Student: The target is a bacterial nucleotidyltransferase domain-containing protein.

Target sequence: MTDRDRDIARQFKAVIERCGVPVVKLILYGSRARGDATDESDLDLMVVLESADPDFDEAVERVAWQVGFDSGIVVSTVVFTRDELEKSPLRCSPFVNTVQREGIAV

Starting nanobody, numbered sequentially along the chain: EVQLVESGGGQVETGGSLRLSCQASGSGFSRYPLAWFRQRPGKEREFVATIIGPRGITTYGSSVKGRFTISRDNAKSTVYLQMNSLKPEDTAVYYCYAHRGDDYSWGQGTQVTVSS

Predicted complex (target, then binder):
């Protein structure tokens, strides 16, 4: 993960928090977290929320698009609540395990 | 609340193919983490595949990777599981699952039986 990647992720986090989105943590994963990204690689973010609401999901998508447009890269998001990651049947999925193994908290 | 109804199960020979469908009701379908699980005879329910987020990021259980494909059609609020190269070990009740916050749903299940 480059300093630029971190700055973009922090900008994204700050903007969604200003929109009232209840962010628990933001995790960068994928090729940029592994260190095998190209300049064209997506910036992959898992957004962990305290609670679910369709308005929060929509704000995350809108801000991801805007920050990505301003930064010249695709910001790709997936949204989970804390409880979904810790308690649901999905907690044992290969996707969640991969993010836990290689993700970087921002 | 999301309600899920599976269909497409049945009996098929080893090496055959089958496509499962899961019809969802409710708004925001494309934002829910959606998954297929299965319960093989005498076993606990196990993860098969998931599709997550607006971009549709997919992941698979190791025993089905390369043979099964999860997909969705947002216009029809439907998630699919294309199962190819079926083996007797794939015999199970297959369940569709959706989860968002405190709102979650299992379907009632559809039986898949793979004969040798």
């Amino acid at each position: 993960m480059t300093d630029r990647d971190r700055d973009i992720a922090r900008q994204f986090k700050a903007v969604i928090e200003r929109c009232g989105v209840p962010v628990v943590k933001l995790i960068l994963y994928g090729s940029r977290a592994r260190g095998d990204a190209t300049d064209e690689s997506d910036l992959d973010l898992m957004v962990v929320l305290e609670s679910a609401d369709p308005d929060f999901d929509e704000a995350v998508e809108r801000v991801a698009w805007q920050v990505g447009f301003d930064s010249g890269i695709v910001v790709s998001t997936v949204v989970f609540t804390r409880d979904e990651l810790e308690k649901s049947p999905l907690r044992c999925s290969p996707f969640v395990n991969t993010v836990q193994r290689e993700g970087i908290a921002v | 609340e999301v309600q899920l109804v599976e269909s497409g199960g049945g009996q098929v020979e080893t090496g055959g193919s089958l496509r499962l469908s899961c019809q969802a009701s409710g708004s925001g379908f494309s934002r829910y983490p959606l998954a297929w699980f299965r319960q093989r005879p005498g076993k606990e329910r196990e993860f098969v595949a998931t599709i997550i987020g607006p971009r549709g990021i997919t992941t698979y259980g190791s025993s089905v990777k390369g043979r099964f494909t999860i997909s969705r059609d947002n216009a029809k609020s439907t998630v699919y599981l294309q199962m190819n190269s079926l083996k007797p070990e794939d015999t199970a009740v297959y369940y569709c699952y959706a989860h968002r916050g405190d709102d979650y749903s299992w379907g009632q299940g559809t039986q898949v039986t793979v004969s040798s």

Tutor: All the structures and outcomes we discuss are computed predictions rather than laboratory measurements.

Student: The first round changes Y to W at position 97, in the binder's CDR3 loop. What happens?

Tutor: The mutation is predicted to be severely damaging. Y97 rests against P89 and L90 in a target helix, and with tryptophan the binder has no reliable placement. The larger double ring may not fit there. The starting design remains the current lead.

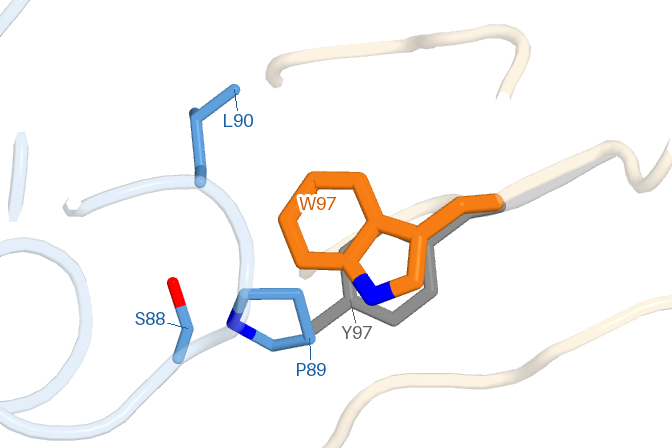
Y to W at binder position 97, with the old side chain gray, the new one orange and target residues S88, P89 and L90 blue. These views use one predicted model apiece and draw its polar contacts as dashes; the description keeps to bonds found in a majority of the models.

Student: What about R to M at position 31 in CDR1, with R to K at position 100 in CDR3?

Tutor: Together they are predicted to be very damaging. R31 touches target D57 and forms a salt bridge with E61, while R100 has no steady partner. The variant yields no convincing complex. Losing a positive charge beside those acids is a plausible cause, but neither mutation is tested alone.

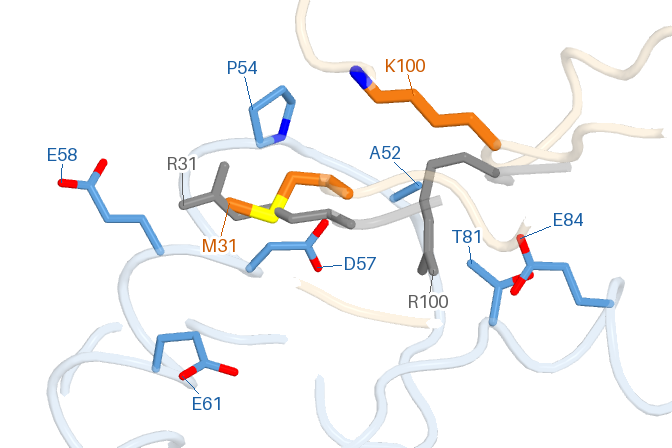
R to M at position 31 and R to K at position 100, with target residues including D57, E61 and E84.

Student: How does P to K at position 33, in CDR1, fare?

Tutor: It is predicted to be advantageous, and this design becomes the current lead. Proline lies against target F80 and L90. Lysine keeps both contacts, adding a hydrogen bond to the backbone of V79 and a salt bridge with E84. Its carbon chain seems to suit the hydrophobic patch while its charged tip reaches polar partners. Elsewhere, binder R31 trades target D57 and E61 for P54, and binder F37 loses target L90.

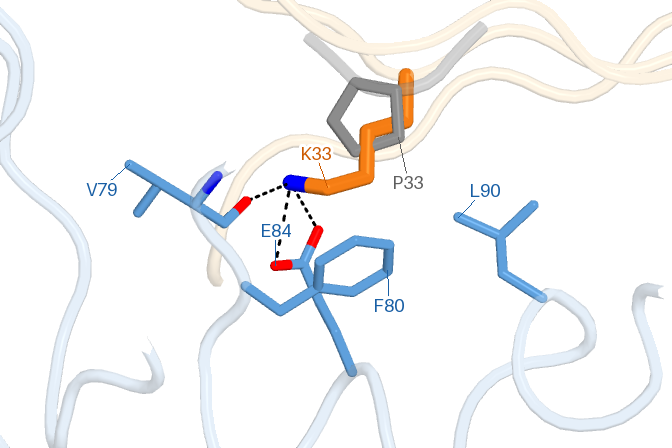
P to K at position 33, with target V79, F80, E84 and L90.

Student: Next comes P to T at position 54 in CDR2, with Y to R at position 97.

Tutor: The pair is predicted to be highly damaging. The binder's P54 only grazes target E61 and T77, whereas Y97 sits on P89 and L90. The variant cannot be placed with confidence. A charge probably suits that nonpolar patch poorly, though losing the rigid proline could also matter.

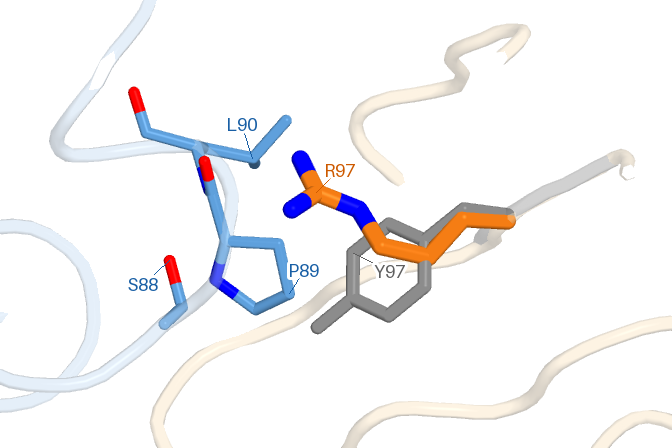
Y to R at position 97, overlaid on the earlier design's pose, with target S88, P89 and L90.

Student: And G to N at position 28 in CDR1, with H to R at position 99 in CDR3?

Tutor: This round is predicted to be advantageous, so both mutations join the current lead. Position 28 has no steady target contact before or after. R99 keeps histidine's contact with target E84 and also reaches S88. Binder R31 leaves target P54 and regains its salt bridge with E61, and the backbone of binder G101 hydrogen-bonds to E84, although binder D102 comes close to the similarly charged target D83. A long, positive side chain plausibly suits this acidic area, but the credit belongs to the pair.

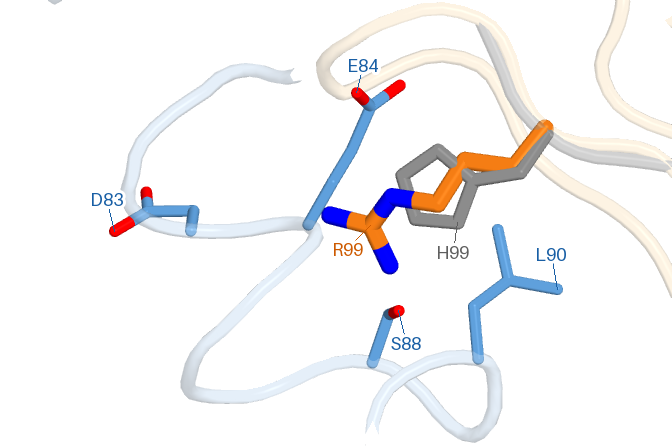
H to R at position 99, with target D83, E84, S88 and L90.

Student: What does G to R at position 53, in CDR2, do?

Tutor: It is predicted to be damaging. Glycine only brushes target V78. The arginine forms a salt bridge with target E61, but binder R31 loses its own bridge to that residue. The new contact appears merely to replace an old one, perhaps while straining the loop.

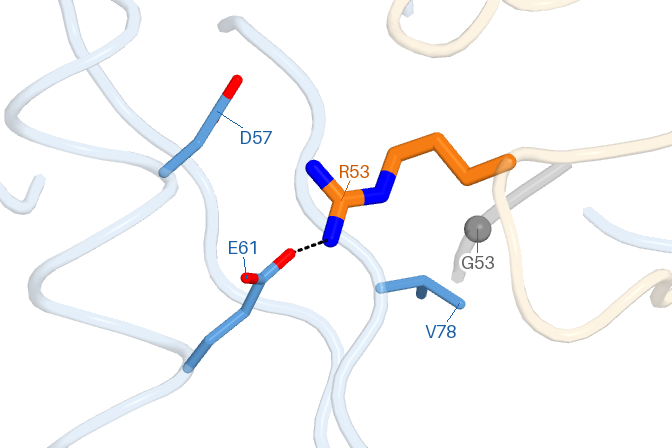
G to R at position 53, with target D57, E61 and V78.

Student: Suppose CDR2 takes R to L at position 55 and I to V at position 57.

Tutor: That combination is predicted to be damaging. In the current lead, R55 lightly touches target D42 and S76, and I57 leans on F95. L55 settles against S76, while V57 contacts V78 instead of F95. Binder I52 also gains target V78, and binder R31 bridges to E58. These gains may not repay the lost charge or F95 contact, whose effects cannot be separated here.

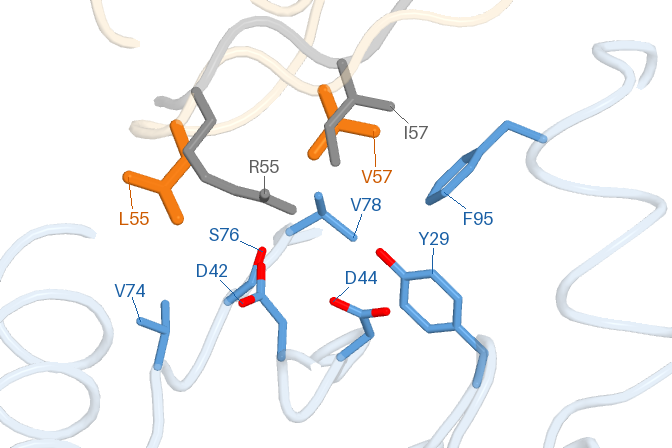
R to L at position 55 and I to V at position 57, with target residues including D42, S76, V78 and F95.

Student: What about K to A at position 33, with R to H at position 99?

Tutor: They are predicted to be severely damaging, and no dependable complex emerges. Alanine cannot reproduce lysine's bonds to target V79 and E84, and histidine may give up arginine's reach to S88. Since an earlier lead carries H99, I suspect position 33 more, though this round does not isolate it.

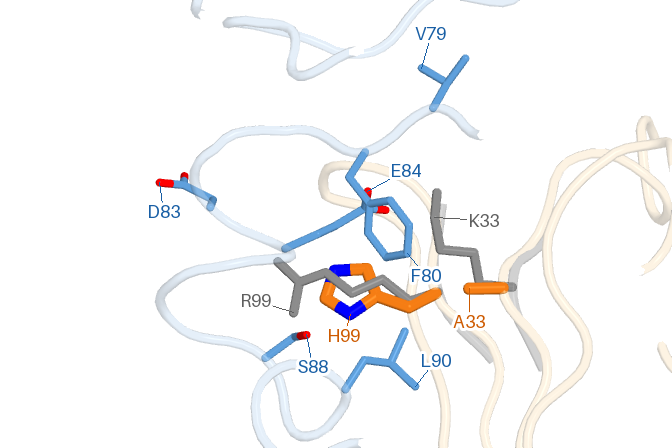
K to A at position 33 and R to H at position 99, with target residues including V79, F80, E84 and S88.

Student: How about G to A at position 101, in CDR3?

Tutor: The added methyl group is predicted to be damaging. Both residues make the same backbone hydrogen bond to target E84, so the contacts do not explain the result.

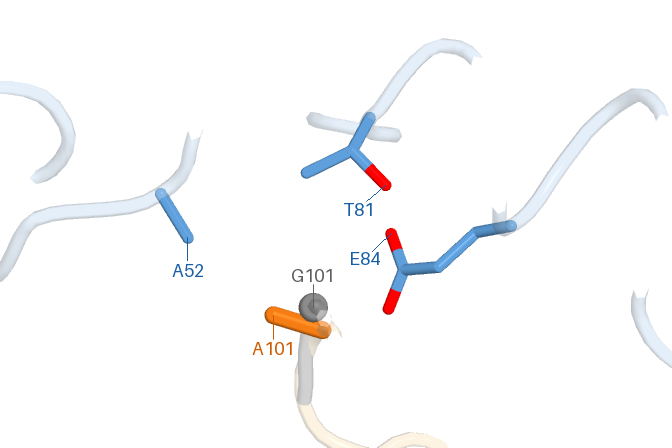
G to A at position 101, with target A52, T81 and E84.

Student: And T to L at position 59, in CDR2?

Tutor: Leucine is predicted to be very damaging. T59 lies against target F95, and the variant finds no clear way to sit on the target. Although leucine is more hydrophobic, it may be too large for this spot.

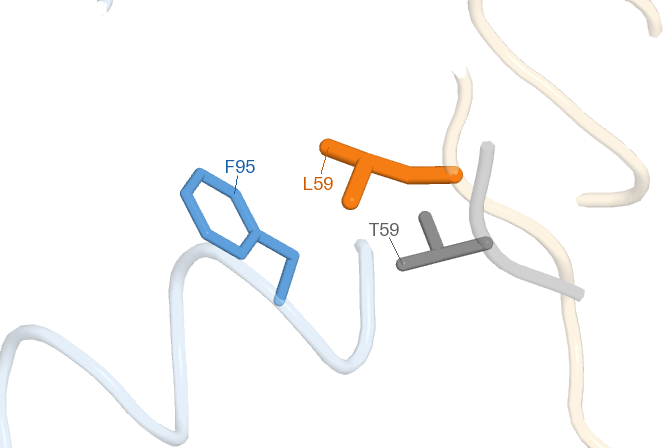
T to L at position 59, with target F95.

Student: What follows from I to Y at position 52, also in CDR2?

Tutor: This is predicted to be highly damaging. Tyrosine touches target F80 and F95 just as isoleucine does, while binder R31 exchanges its salt bridge with target E61 for contact with P54. The ring might nudge the binder out of position, but the contacts do not fully explain so large a drop.

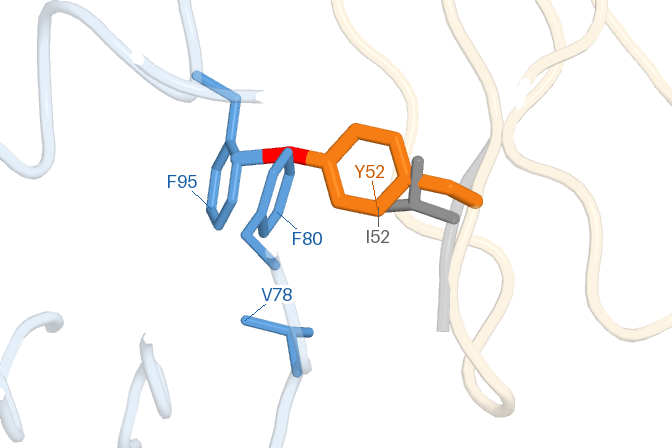
I to Y at position 52, with target V78, F80 and F95.

Student: What about T to Y at position 59?

Tutor: It too is predicted to be very damaging. Tyrosine keeps threonine's contact with target F95 and adds P94, but binder I57 loses F95 and binder R31 loses its bridge to E61. Taken with leucine, this suggests that bulk at position 59 crowds its neighbours.

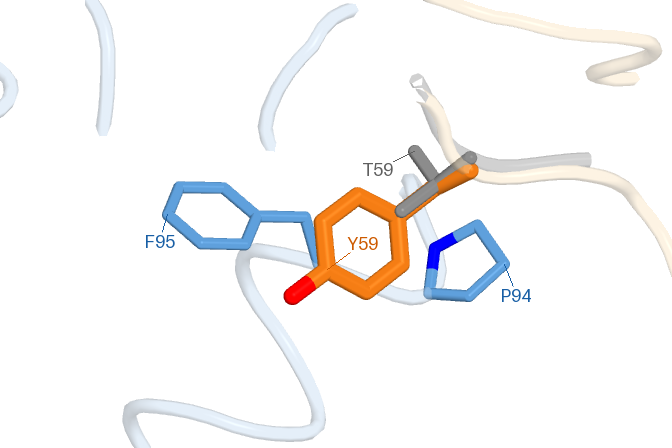
T to Y at position 59, with target P94 and F95.

Student: How does Y to I at position 97 turn out?

Tutor: The swap is predicted to be severely damaging. Without tyrosine against target P89 and L90, the binder's placement becomes uncertain. Aromatic rings often stack well on proline, and a branched aliphatic chain may be a poor substitute.

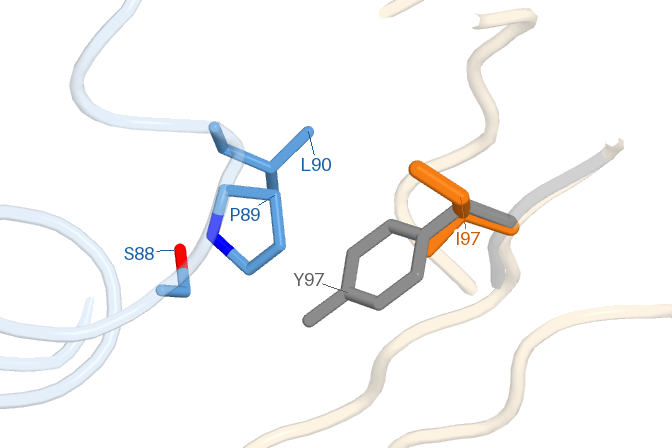
Y to I at position 97, overlaid on the earlier design's pose, with target S88, P89 and L90.

Student: And if T to Y at position 50, in CDR2, accompanies Y to I at position 97?

Tutor: Against the current lead, that is also predicted to be severely damaging. T50 has only marginal contact with target L90 and S93, beside the patch Y97 covers, and the variant gives no trustworthy arrangement. I97 is already harmful alone, so we learn only that Y50 does not rescue it.

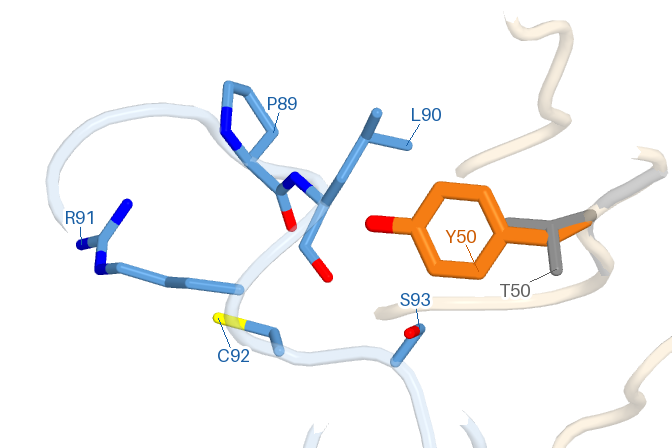
T to Y at position 50, overlaid on the earlier design's pose, with target residues P89 through S93.

Student: Next is R to I at position 55, with Y to F at position 97.

Tutor: These mutations are predicted to be highly damaging, leaving the complex poorly defined. One removes a positive charge near target D42 and S76, and the other removes the hydroxyl from the ring on P89 and L90. Because they come together, we cannot conclude that the hydroxyl is essential.

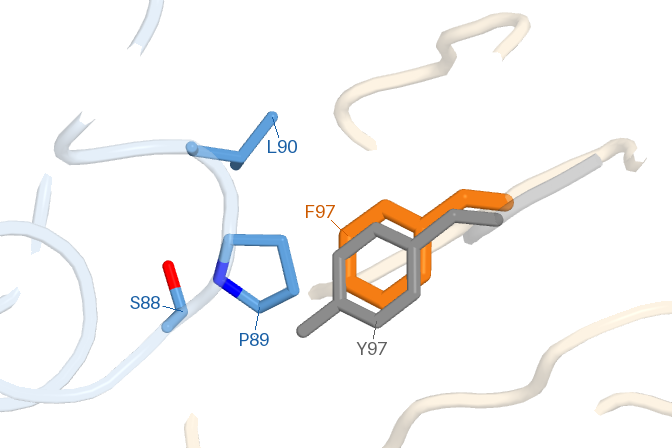
Y to F at position 97, with target S88, P89 and L90.

Student: What does R to T at position 55 do alone?

Tutor: It is predicted to be very damaging. R55 only skims target D42 and S76 in the current lead, yet with threonine no reliable complex appears. In the starting design, R55 forms salt bridges with target D42 and D44, so its length and charge may matter more than one structure suggests.

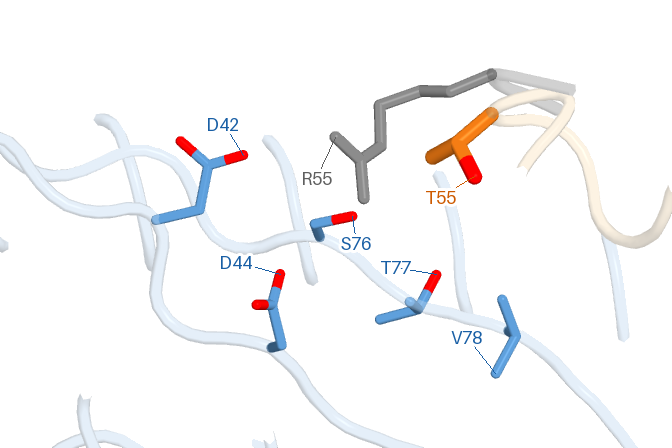
R to T at position 55, overlaid on the earlier design's pose, with target residues including D42, D44 and S76.

Student: What about R to P at position 100?

Tutor: Proline is predicted to be severely damaging. R100 makes only glancing contact with target E84, but the variant has no settled position on the target. Proline restricts the backbone and may distort CDR3, where the neighbouring R99 and G101 both engage E84.

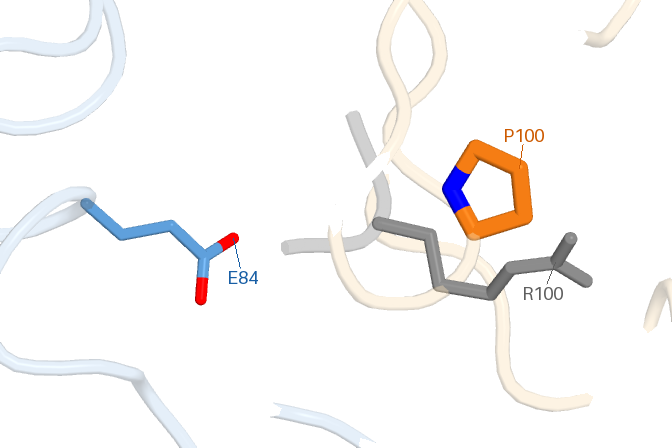
R to P at position 100, with target E84.

Student: And R to Y at position 100?

Tutor: Tyrosine is predicted to be strongly advantageous, and it enters the current lead. Where arginine hardly reaches target E84, Y100 lies against target A52, D53 and P54, with hydrogen bonds to D57 and the backbone of D53. Binder R31 also gains target P54 and moves its salt bridge from E61 to E58. The likely benefit is that an underused position now supplies both a broad ring and polar bonds to another patch.

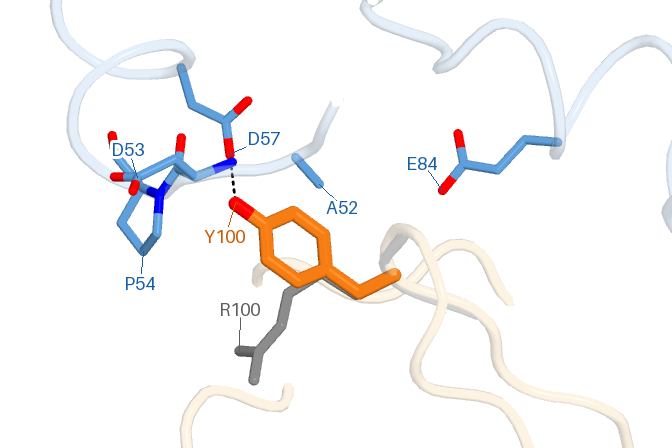
R to Y at position 100, with target A52, D53, P54, D57 and E84.

Student: How does K to R at position 33 fare?

Tutor: It is predicted to be highly damaging. K33 fits against target F80 and L90 while bonding to V79 and E84, and arginine leaves the binder without a credible placement. The charge is unchanged, so the broader tip probably does not fit where lysine's does.

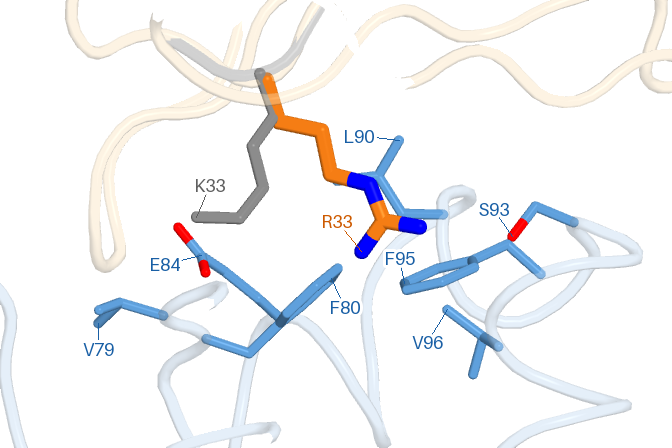
K to R at position 33, overlaid on the earlier design's pose, with target residues including V79, F80, E84 and L90.

Student: Which design comes out best overall?

Tutor: The one carrying G to N at position 28, P to K at position 33, H to R at position 99 and R to Y at position 100. It is predicted to be far better than the start, with a confidently modelled interface.

Final sequence: EVQLVESGGGQVETGGSLRLSCQASGSNFSRYKLAWFRQRPGKEREFVATIIGPRGITTYGSSVKGRFTISRDNAKSTVYLQMNSLKPEDTAVYYCYARYGDDYSWGQGTQVTVSS

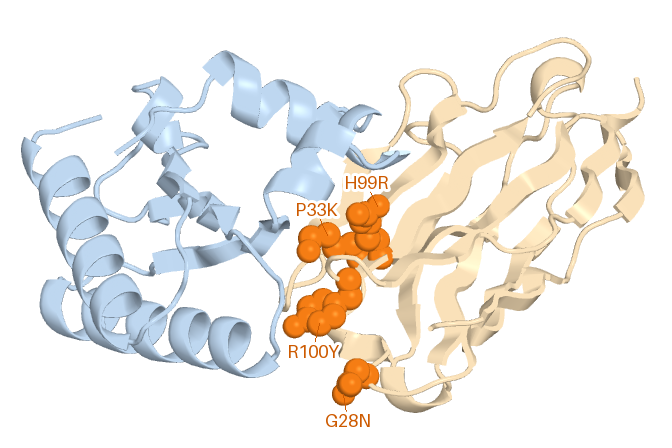
The whole final complex, with the target pale blue, the binder pale orange and the side chains that differ from the start as orange spheres.

Student: So what does this target want from a binder?

Tutor: The predictions favor closely fitted side chains over the hydrophobic patch formed by target F80, P89, L90, P94 and F95. On the binder, that means tyrosine at 97, isoleucines at 52 and 57, and a compact threonine at 59, with framework residues F37, F47 and W106 adding contact. Position 33 favors lysine, which spans that patch and reaches the target's V79 backbone and E84.

Around the patch the target is acidic, and the predictions favor well-placed positive charges and hydrogen bonds. In the final model, binder R31 pairs with target D57 and E58, R55 pairs with D42 and D44, and R99 and the G101 backbone meet E84. Tyrosine at binder position 100, the largest predicted gain, extends the interface to target A52, D53, P54 and D57.

The predictions argue against extra bulk at binder positions 52, 59 and 101, proline at 100, replacing Y97 or R55, and an arginine at 53 that seems to compete with R31. Even similar residues deserve caution, since arginine at 33 and tryptophan at 97 keep the general chemistry and are still predicted to be severely damaging.